How does a small protein grip a site that is part strand edge and part helix? On this target, a bacterial DUF3991 domain-containing protein, the strand offered backbone hydrogen bonds, while the neighbouring helix mixed nonpolar side chains with charges of both signs. The structures and binding changes I describe were all computed, and none was measured.

The target sequence: MSEFINFSEISQKIPFKDLLDWLNIPYTATQNGELKGEGFIITTSKNLYFNPIGEDKGSVINFLAKQRGLDLRIAAQELKKNFLAEPKEPKRELPNLELHYCKFLEEKGISQEMAKEYEIGLVKQHSIISGKLAFKVYDELSNHSGYVAYNISKDEWFFPKGFKRTLYNAHRITNQEVVLTISIWETLDYLKKGIPSVSLIGKTMTDKQAKQLAKFINILIVHPEPDNILVRLSRNSYVKVSSA

The starting binder: QDFWFPGPRSPAFRRLMRRVRRALREGRLTDRVLRRFAHEAIRIAGVPNPSEAVIRRFMRLLVLRAQ

This is the structural model for those sequences.
């Protein structure tokens, strides 16, 4: 089996500067658009190097291959893996919404300070979640990944199209112990008490959520049917179940 | 009754699970045998005076873990 590798794409899209930085190889940038170091001069506009002492020259692929004694295909694979690997879906840049404190949050016992800290609020701007209570969510890399919304009048959750469940609040937790819930409301109840908590935002656990949970030493599961999740998490963590 | 399920590095639990899996493969994992394994797991977990509900839950958890 051979994977298609576009040598031209790799050579053009990976700046030599990024390669040198990744390899921790020192260089001096000149005002003529060159990067100079021991055994190389790079023309940044062409993204090519030559060795003024030796006879080697070429692209980032040639340089890495020589630097590490690799076959050119292997060097190209390493560059693609480290510099051009992208998720199957493009990364989305999502707008930040203005989140307004409201009476419903007060009635839920969520203070203005807590709503600000956990980024919860009523959306007044025109959008698909206008008029709903929004909860800002983050992915496994701690990047903003959207909002989940709660329709106050209908008493129901709204998940925007394309929403991918992440482990709610996981990006804020530095503790080694955590309470795992199925509902953001339950997690907020624990957070009010100063108890670290995260939520599946549902009854099932995704593979990404399981990976995020692997960093915790002790996990208390609060779930109506916890056994499958417990067994899976018990491979990495001590897991406690409430009898209630 | 709350309990901590046996941890990932429990040698006693790892040995127990090998026996559970062997019994399952050999068609010898009867209700009586599984209940005996559940009592062993409960002892490893440190759960005192397990109720019938806890025993049956450990029986289920062992089968799920063995699969």
């Amino acid at each position: 089996m051979s994977e298609f590798i576009n040598f031209s794409e790799i050579s053009q899209k990976i700046p030599f500067k990024d390669l040198l930085d990744w390899l921790n190889i020192p260089y001096t940038a000149t005002q003529n658009g060159e990067l100079k170091g021991e055994g190389f001069i790079i023309t940044t506009s062409k993204n090519l190097y030559f060795n003024p002492i030796g006879e080697d020259k070429g692209s980032v692929i040639n340089f890495l291959a020589k630097q590490r004694g690799l076959d050119l295909r292997i060097a190209a694979q390493e560059l693609k893996k480290n510099f051009l690997a992208e998720p199957k879906e493009p990364k989305r840049e999502l707008p930040n919404l203005e989140l307004h404190y409201c009476k419903f949050l007060e009635e839920k016992g969520i203070s203005q300070e807590m709503a600000k800290e956990y980024e919860i609020g009523l959306v007044k701007q025109h959008s698909i979640i206008s008029g709903k209570l929004a909860f800002k969510v983050y992915d496994e890399l701690s990047n903003h990944s959207g909002y989940v919304a709660y329709n106050i009048s209908k008493d129901e959750w709204f998940f925007p199209k394309g929403f991918k469940r992440t482990l709610y609040n996981a990006h804020r937790i530095t503790n080694q112990e955590v309470v795992l819930t199925i509902s953001i409301w339950e997690t907020l109840d624990y957070l009010k008490k100063g108890i670290p908590s995260v939520s599946l935002i549902g009854k099932t656990m995704t593979d990404k959520q399981a990976k995020q949970l692997a960093k915790f030493i002790n996990i208390l599961i609060v779930h109506p049917e916890p056994d499958n999740i417990l067994v899976r998490l018990s491979r990495n963590s001590y897991v406690k179940v409430s009898s209630a | 009754q709350d309990f901590w399920f046996p941890g990932p590095r429990s040698p006693a639990f790892r040995r127990l699970m090998r026996r559970v899996r062997r019994a399952l493969r050999e068609g010898r994992l009867t209700d009586r045998v599984l209940r005996r394994f559940a009592h062993e797991a409960i002892r490893i977990a440190g759960v005192p005076n397990p109720s019938e509900a806890v025993i049956r839950r450990f029986m289920r958890l062992l089968v799920l873990r063995a699969q």

The binder paired its first strand with the target's strand at Val239 and Val241, and laid its third helix against the target's helix around Asp227 and Val231. Each mutant was built from, and compared with, the best design so far, which I call the reference.

## Mutant 1: positions 8 and 61

With Pro8Leu/Leu61Ile, binding was predicted to be poorer. The binder's loop residue Pro8 had rested against target Arg235, Asn236 and Tyr238, and its helical Leu61 against target Asp227 and Leu230. The mutant could not be placed reliably, so its contacts offered no explanation.

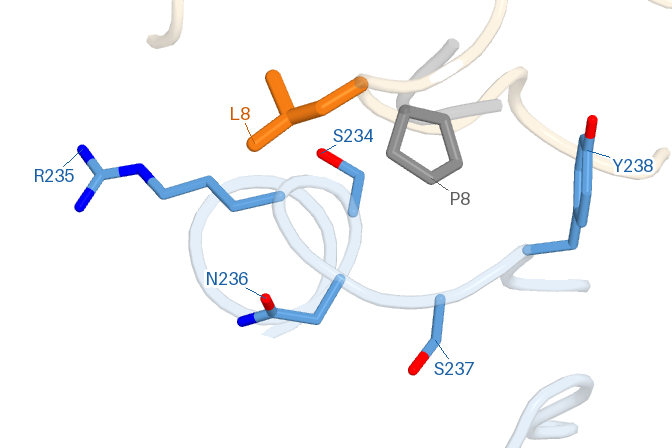
Pro8Leu is shown with the old side chain gray, the new one orange, and target residues, including Arg235, Asn236 and Tyr238, blue. Here and below, any dashes link polar atoms that lie close in one sampled model; only those that persist from model to model count as bonds in the text.

## Mutant 2: positions 4, 5 and 8

Once Trp4Asp/Phe5Tyr/Pro8Glu was introduced, the target was expected to be held far more weakly. The binder's Trp4 had covered target Asn218 and Tyr238 through Lys240. No dependable complex emerged. Trading that broad ring for a small carboxylate plausibly cost packing, although the other substitutions may have contributed.

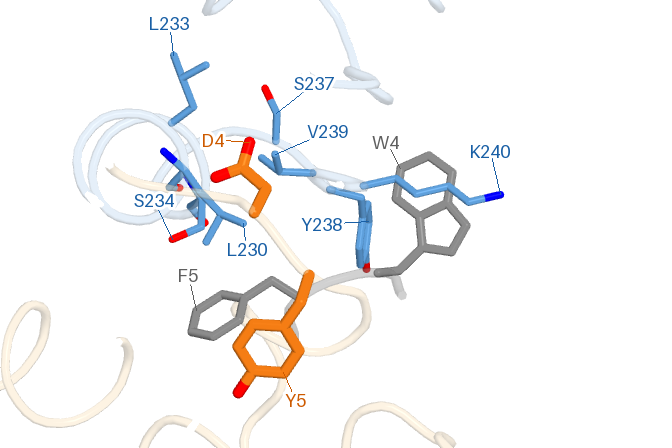
Trp4Asp and Phe5Tyr are overlaid on the earlier pose, near target Leu230, Tyr238 and Lys240.

## Mutant 3: positions 3, 57 and 61

For Phe3Leu/Arg57Leu/Leu61Met, predicted binding went down sharply. The binder's Phe3 had leaned on target Val241, and its Arg57 had formed a salt bridge with target Asp227. The new arrangement was uncertain, but leucine could supply neither the ring nor the charge.

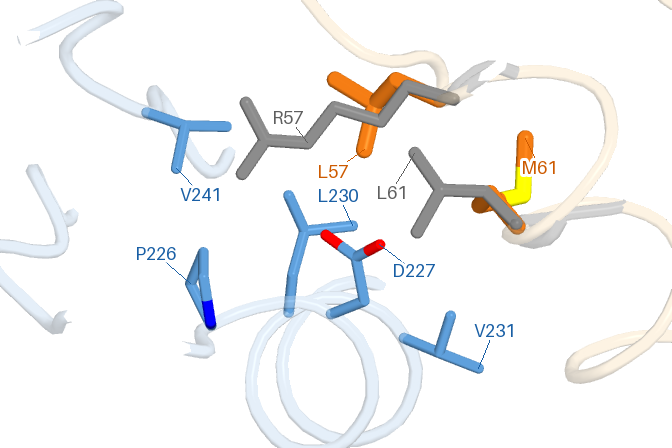
Arg57Leu and Leu61Met are superimposed on the earlier pose, beside target Asp227, Leu230 and Val241.

## Mutant 4: positions 2, 3 and 5

With Asp2Val/Phe3Tyr/Phe5Glu, the computed verdict was a large impairment. All three lay in the binder's strand, where Phe5 had nestled against target Leu230 and Ser234. A carboxylate beside that leucine would probably be costly, though there was no trustworthy structure to check.

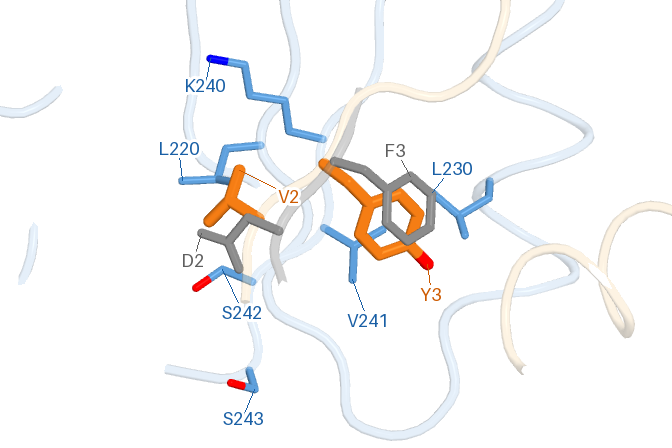
Asp2Val and Phe3Tyr appear with target Lys240, Val241 and Ser242.

## Mutant 5: positions 2, 61 and 64

When Asp2Ser/Leu61Tyr/Leu64Ile was assessed, the binder was predicted to underperform the reference. Its Asp2 had touched target Lys240 and Ser242, while the leucines had covered target Asp227, Leu230 and Val231. Tyrosine may have crowded the helices, but the mutant's position remained unresolved.

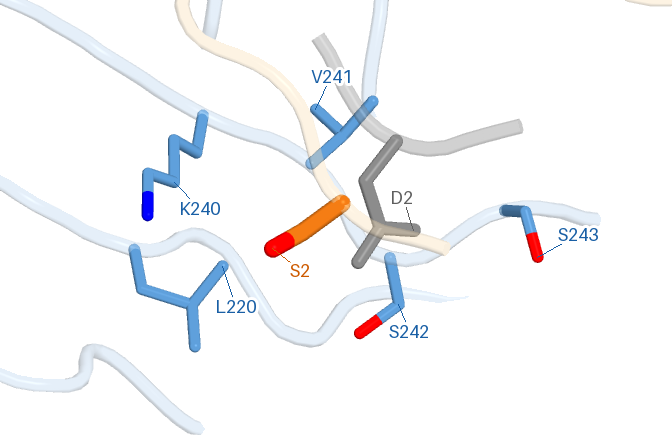
Asp2Ser is drawn beside target Lys240, Ser242 and Ser243.

## Mutant 6: positions 5, 7 and 8

Judged against the reference, Phe5Val/Gly7Tyr/Pro8Val had a much looser modelled hold. No convincing complex was found. Valine offered less reach toward target Leu230 than the binder's Phe5, and replacing Gly7, which had only grazed target Ser234 and Tyr238, together with Pro8 may have reshaped the binder's loop.

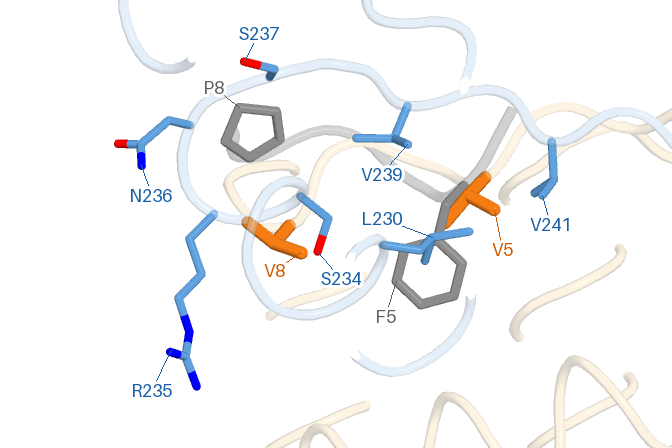
Phe5Val and Pro8Val are laid onto the earlier pose, near target Leu230, Ser234 and Asn236.

## Mutant 7: positions 1 and 64

With Gln1Glu/Leu64Phe, binding was expected to be far poorer. The binder's Gln1 had hydrogen-bonded through its backbone to target Ser243, and its Leu64 had met target Asp227 and Val231. Without a reliable structure, I could not distinguish the effects of added charge and added bulk.

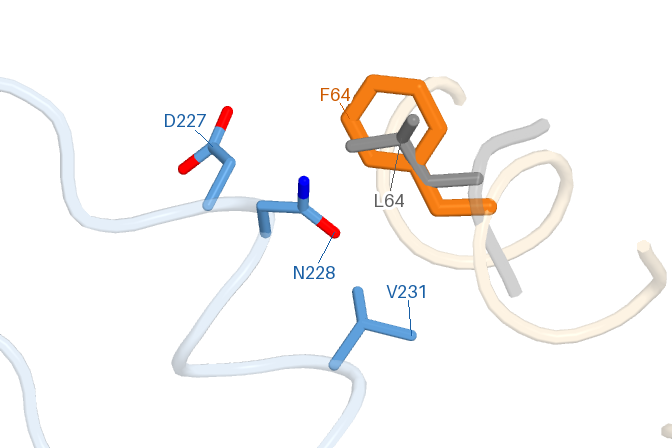
Leu64Phe is shown with target Asp227, Asn228 and Val231.

## Mutant 8: positions 60 and 65

After Arg60Phe/Arg65Phe, the target was predicted to be held more weakly. The binder's Arg60 had paired with target Asp227. Its Arg65 had touched target Val231 and hydrogen-bonded to Ser234, close to the like charge of Arg235. Phenylalanines would remove that repulsion but forfeit both polar interactions, possibly a net loss. Where the rings settled was unclear.

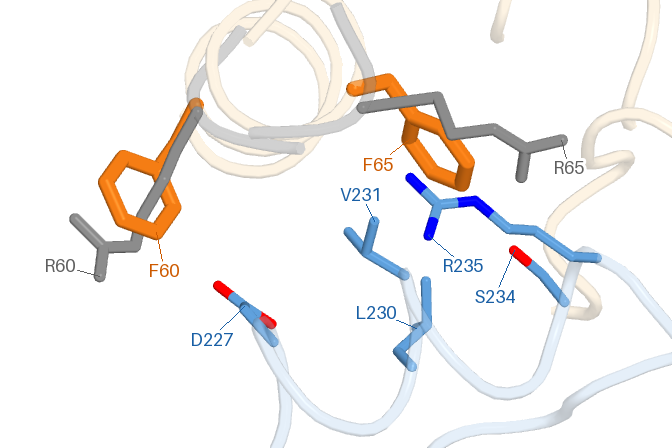
Arg60Phe and Arg65Phe appear near target Asp227, Val231, Ser234 and Arg235.

## Mutant 9: positions 4 and 57

For Trp4Thr/Arg57His, computed binding fell steeply. Threonine suits strands but could hardly span target Tyr238 and Lys240 as tryptophan had, and a mostly neutral histidine would be a poorer partner for target Asp227. Both explanations remained inferences, as the binding geometry was undetermined.

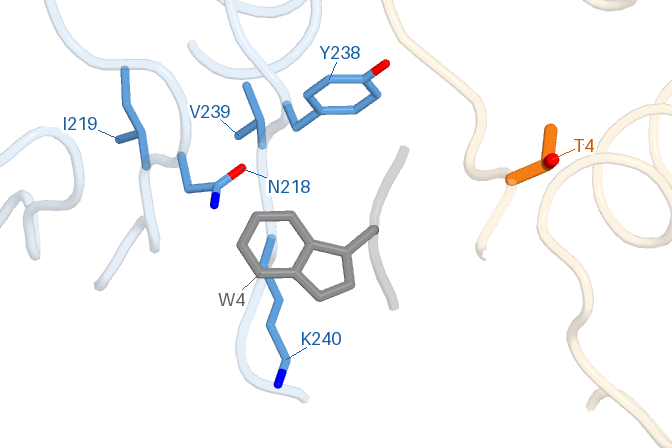
Trp4Thr is overlaid on the earlier pose, beside target Asn218, Tyr238 and Lys240.

## Mutant 10: positions 8 and 65

With Pro8Gly/Arg65Trp, the computed verdict was a large improvement. The binder's Gly8 exchanged proline's packing for a backbone hydrogen bond with target Ser234, and its neighbour Arg9 gained contact with target Asn236 and Ser237. Glycine is flexible and has the backbone NH that proline lacks.

The binder's Trp65 kept the contact with target Val231 and the hydrogen bond to Ser234, and now lay against target Arg235, also bonding to it through the backbone. An uncharged indole can pack against arginine and still donate a hydrogen bond, which phenylalanine cannot. Neither substitution was tested alone, and both were carried into the new reference.

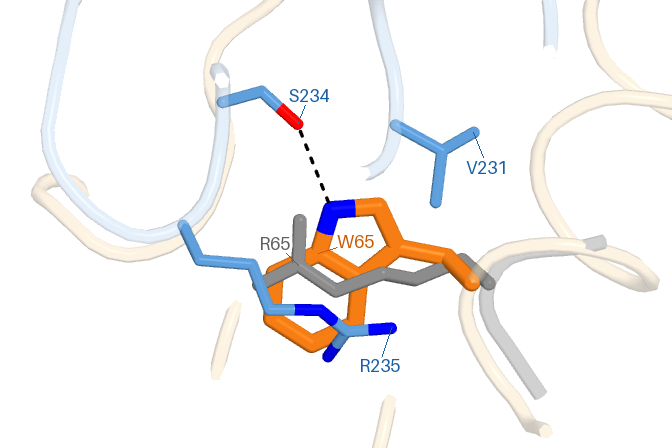
Arg65Trp is drawn with target Val231, Ser234 and Arg235.

## Mutant 11: positions 2, 4 and 9

On assessment, Asp2Ala/Trp4Met/Arg9Tyr was predicted to fall far short of the reference. The binder's Ala2 lost aspartate's hydrogen bond to target Ser243 and merely brushed the strand. Its Met4 still reached target Tyr238 and Lys240, but no longer Asn218 or Val239. Because Tyr9 preserved arginine's contacts, the binder's strand seemed the likelier source of the loss.

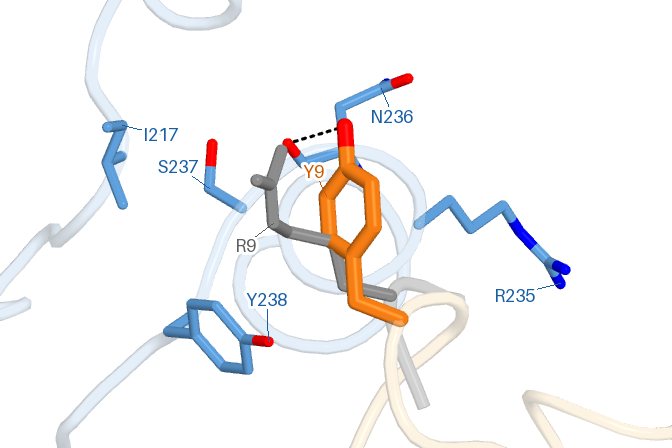
Arg9Tyr appears beside target Asn236, Ser237 and Tyr238.

## Mutant 12: positions 3 and 5

Compared with the reference, Phe3Asp/Phe5Leu had a far looser predicted grip. These binder residues had paired with the backbones of target Val241 and Val239. Aspartate is a poor strand former, and losing both rings may have exposed that pairing, although no credible complex was available to inspect.

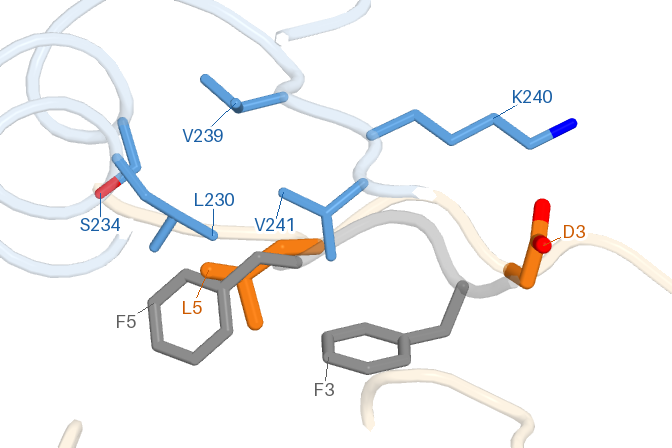
Phe3Asp and Phe5Leu are superimposed on the earlier pose, near target Leu230, Val239 and Val241.

## Mutant 13: positions 5, 57 and 61

With Phe5Tyr/Arg57Lys/Leu61Met, binding was expected to be comparable. The binder's Tyr5 kept its backbone pairing and its contact with target Leu230, while Lys57 preserved the salt bridge to target Asp227. Its Met61 retained target Leu230 but let go of Asp227. Conserving ring, charge and nonpolar character apparently sufficed, and the reference stayed unchanged.

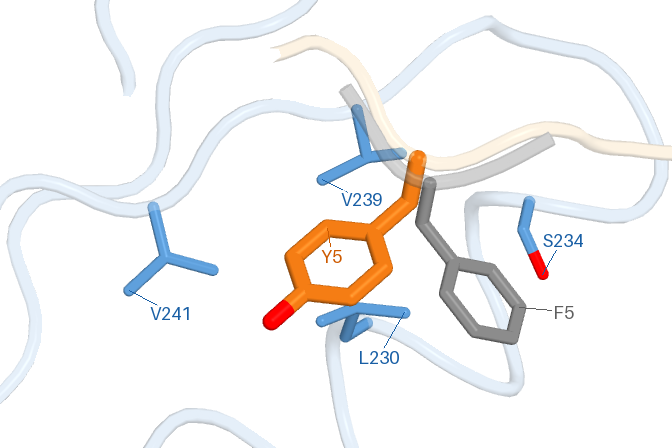
Phe5Tyr is shown among target Leu230, Ser234, Val239 and Val241.

## Mutant 14: positions 2, 42 and 61

Once Asp2Glu/Ile42Met/Leu61Ile was introduced, the target was predicted to be held more tightly. The binder's longer Glu2 traded a hydrogen bond to target Ser243 for a salt bridge with Lys240. Its Gln1 gained backbone pairing with that serine, and its Trp4 now reached target Glu177 and Ile219.

Binder Ile61 kept leucine's partners, and position 42, in the second helix, made no lasting target contact before or after. The salt bridge was a plausible cause, but was never isolated. All three substitutions entered the reference.

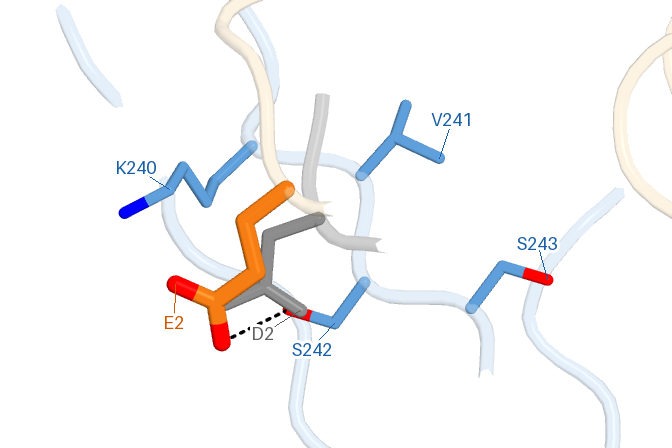
Asp2Glu is drawn beside target Lys240, Ser242 and Ser243.

## Mutant 15: positions 2 and 7

For Glu2Lys/Gly7Phe, predicted binding dropped greatly. Lysine put a positive charge where glutamate had paired with target Lys240, and phenylalanine added bulk to the binder's loop near target Ser234. Repulsion and crowding were both possible, but the complex was too uncertain to tell.

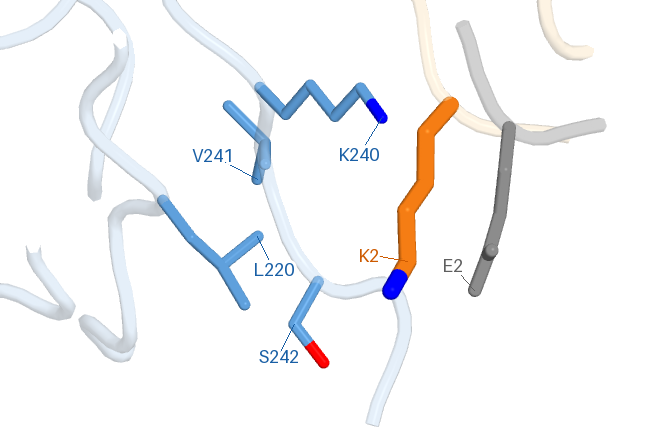
Glu2Lys appears with target Leu220, Lys240 and Ser242.

## Mutant 16: positions 1, 3 and 6

With Gln1Val/Phe3Arg/Pro6Phe, the computed verdict was severe impairment. The binder's Gln1, Phe3 and Pro6 had met target Ser243, Val241 and Tyr238, respectively. A charge beside that valine, or a less constrained loop, might have been responsible; the mutant had no well-defined placement.

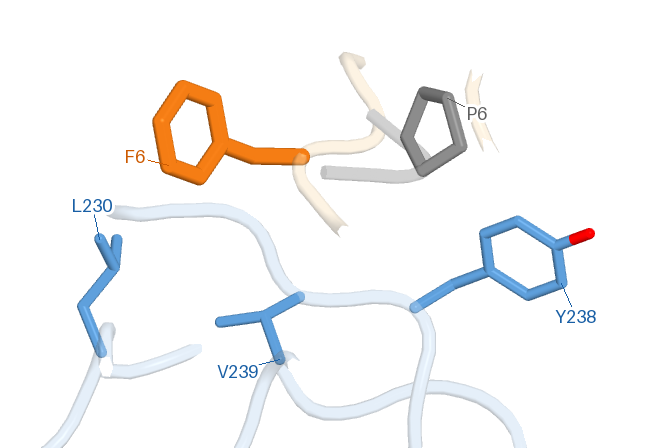
Pro6Phe is shown near target Leu230, Tyr238 and Val239.

## What the predictions favored

The best design was mutant 14, which carried Asp2Glu/Pro8Gly/Ile42Met/Leu61Ile/Arg65Trp. Its interface was modelled with confidence, and it was predicted to bind far better than the start.

Its sequence: QEFWFPGGRSPAFRRLMRRVRRALREGRLTDRVLRRFAHEAMRIAGVPNPSEAVIRRFMRILVLWAQ

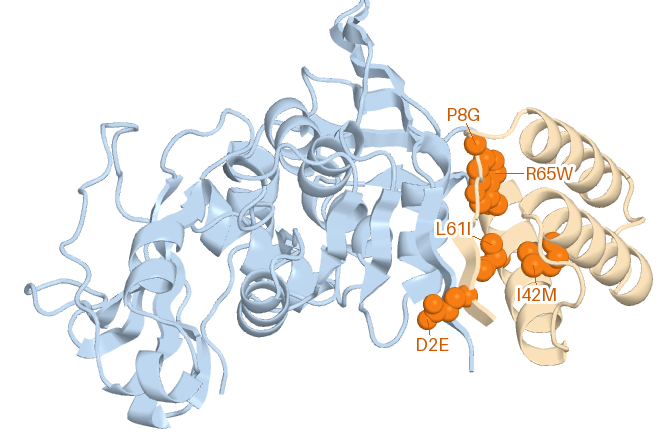
The final complex is shown with the target pale blue, the binder pale orange, and side chains that differ from the start as orange spheres.

So what did this target want? The predictions favored a binder strand paired with target Val239, Val241 and Ser243, bearing glutamate at position 2 for target Lys240, phenylalanine at 3, tryptophan at 4, and phenylalanine or tyrosine at 5. In the following loop, they favored glycine at 8, bonded to target Ser234, while keeping the binder's Pro6 and Gly7.

Along the binder's third helix, they favored a positive charge at 57 for target Asp227, medium-sized nonpolar residues at 61 and 64 for target Leu230 and Val231, and tryptophan at 65 beside target Arg235. Since substitutions always came in groups, these preferences remained inferences. On that footing, the things to avoid were smaller or charged replacements for the strand's aromatics, lysine at 2, and bulky rings at 6, 7, 61 or 64.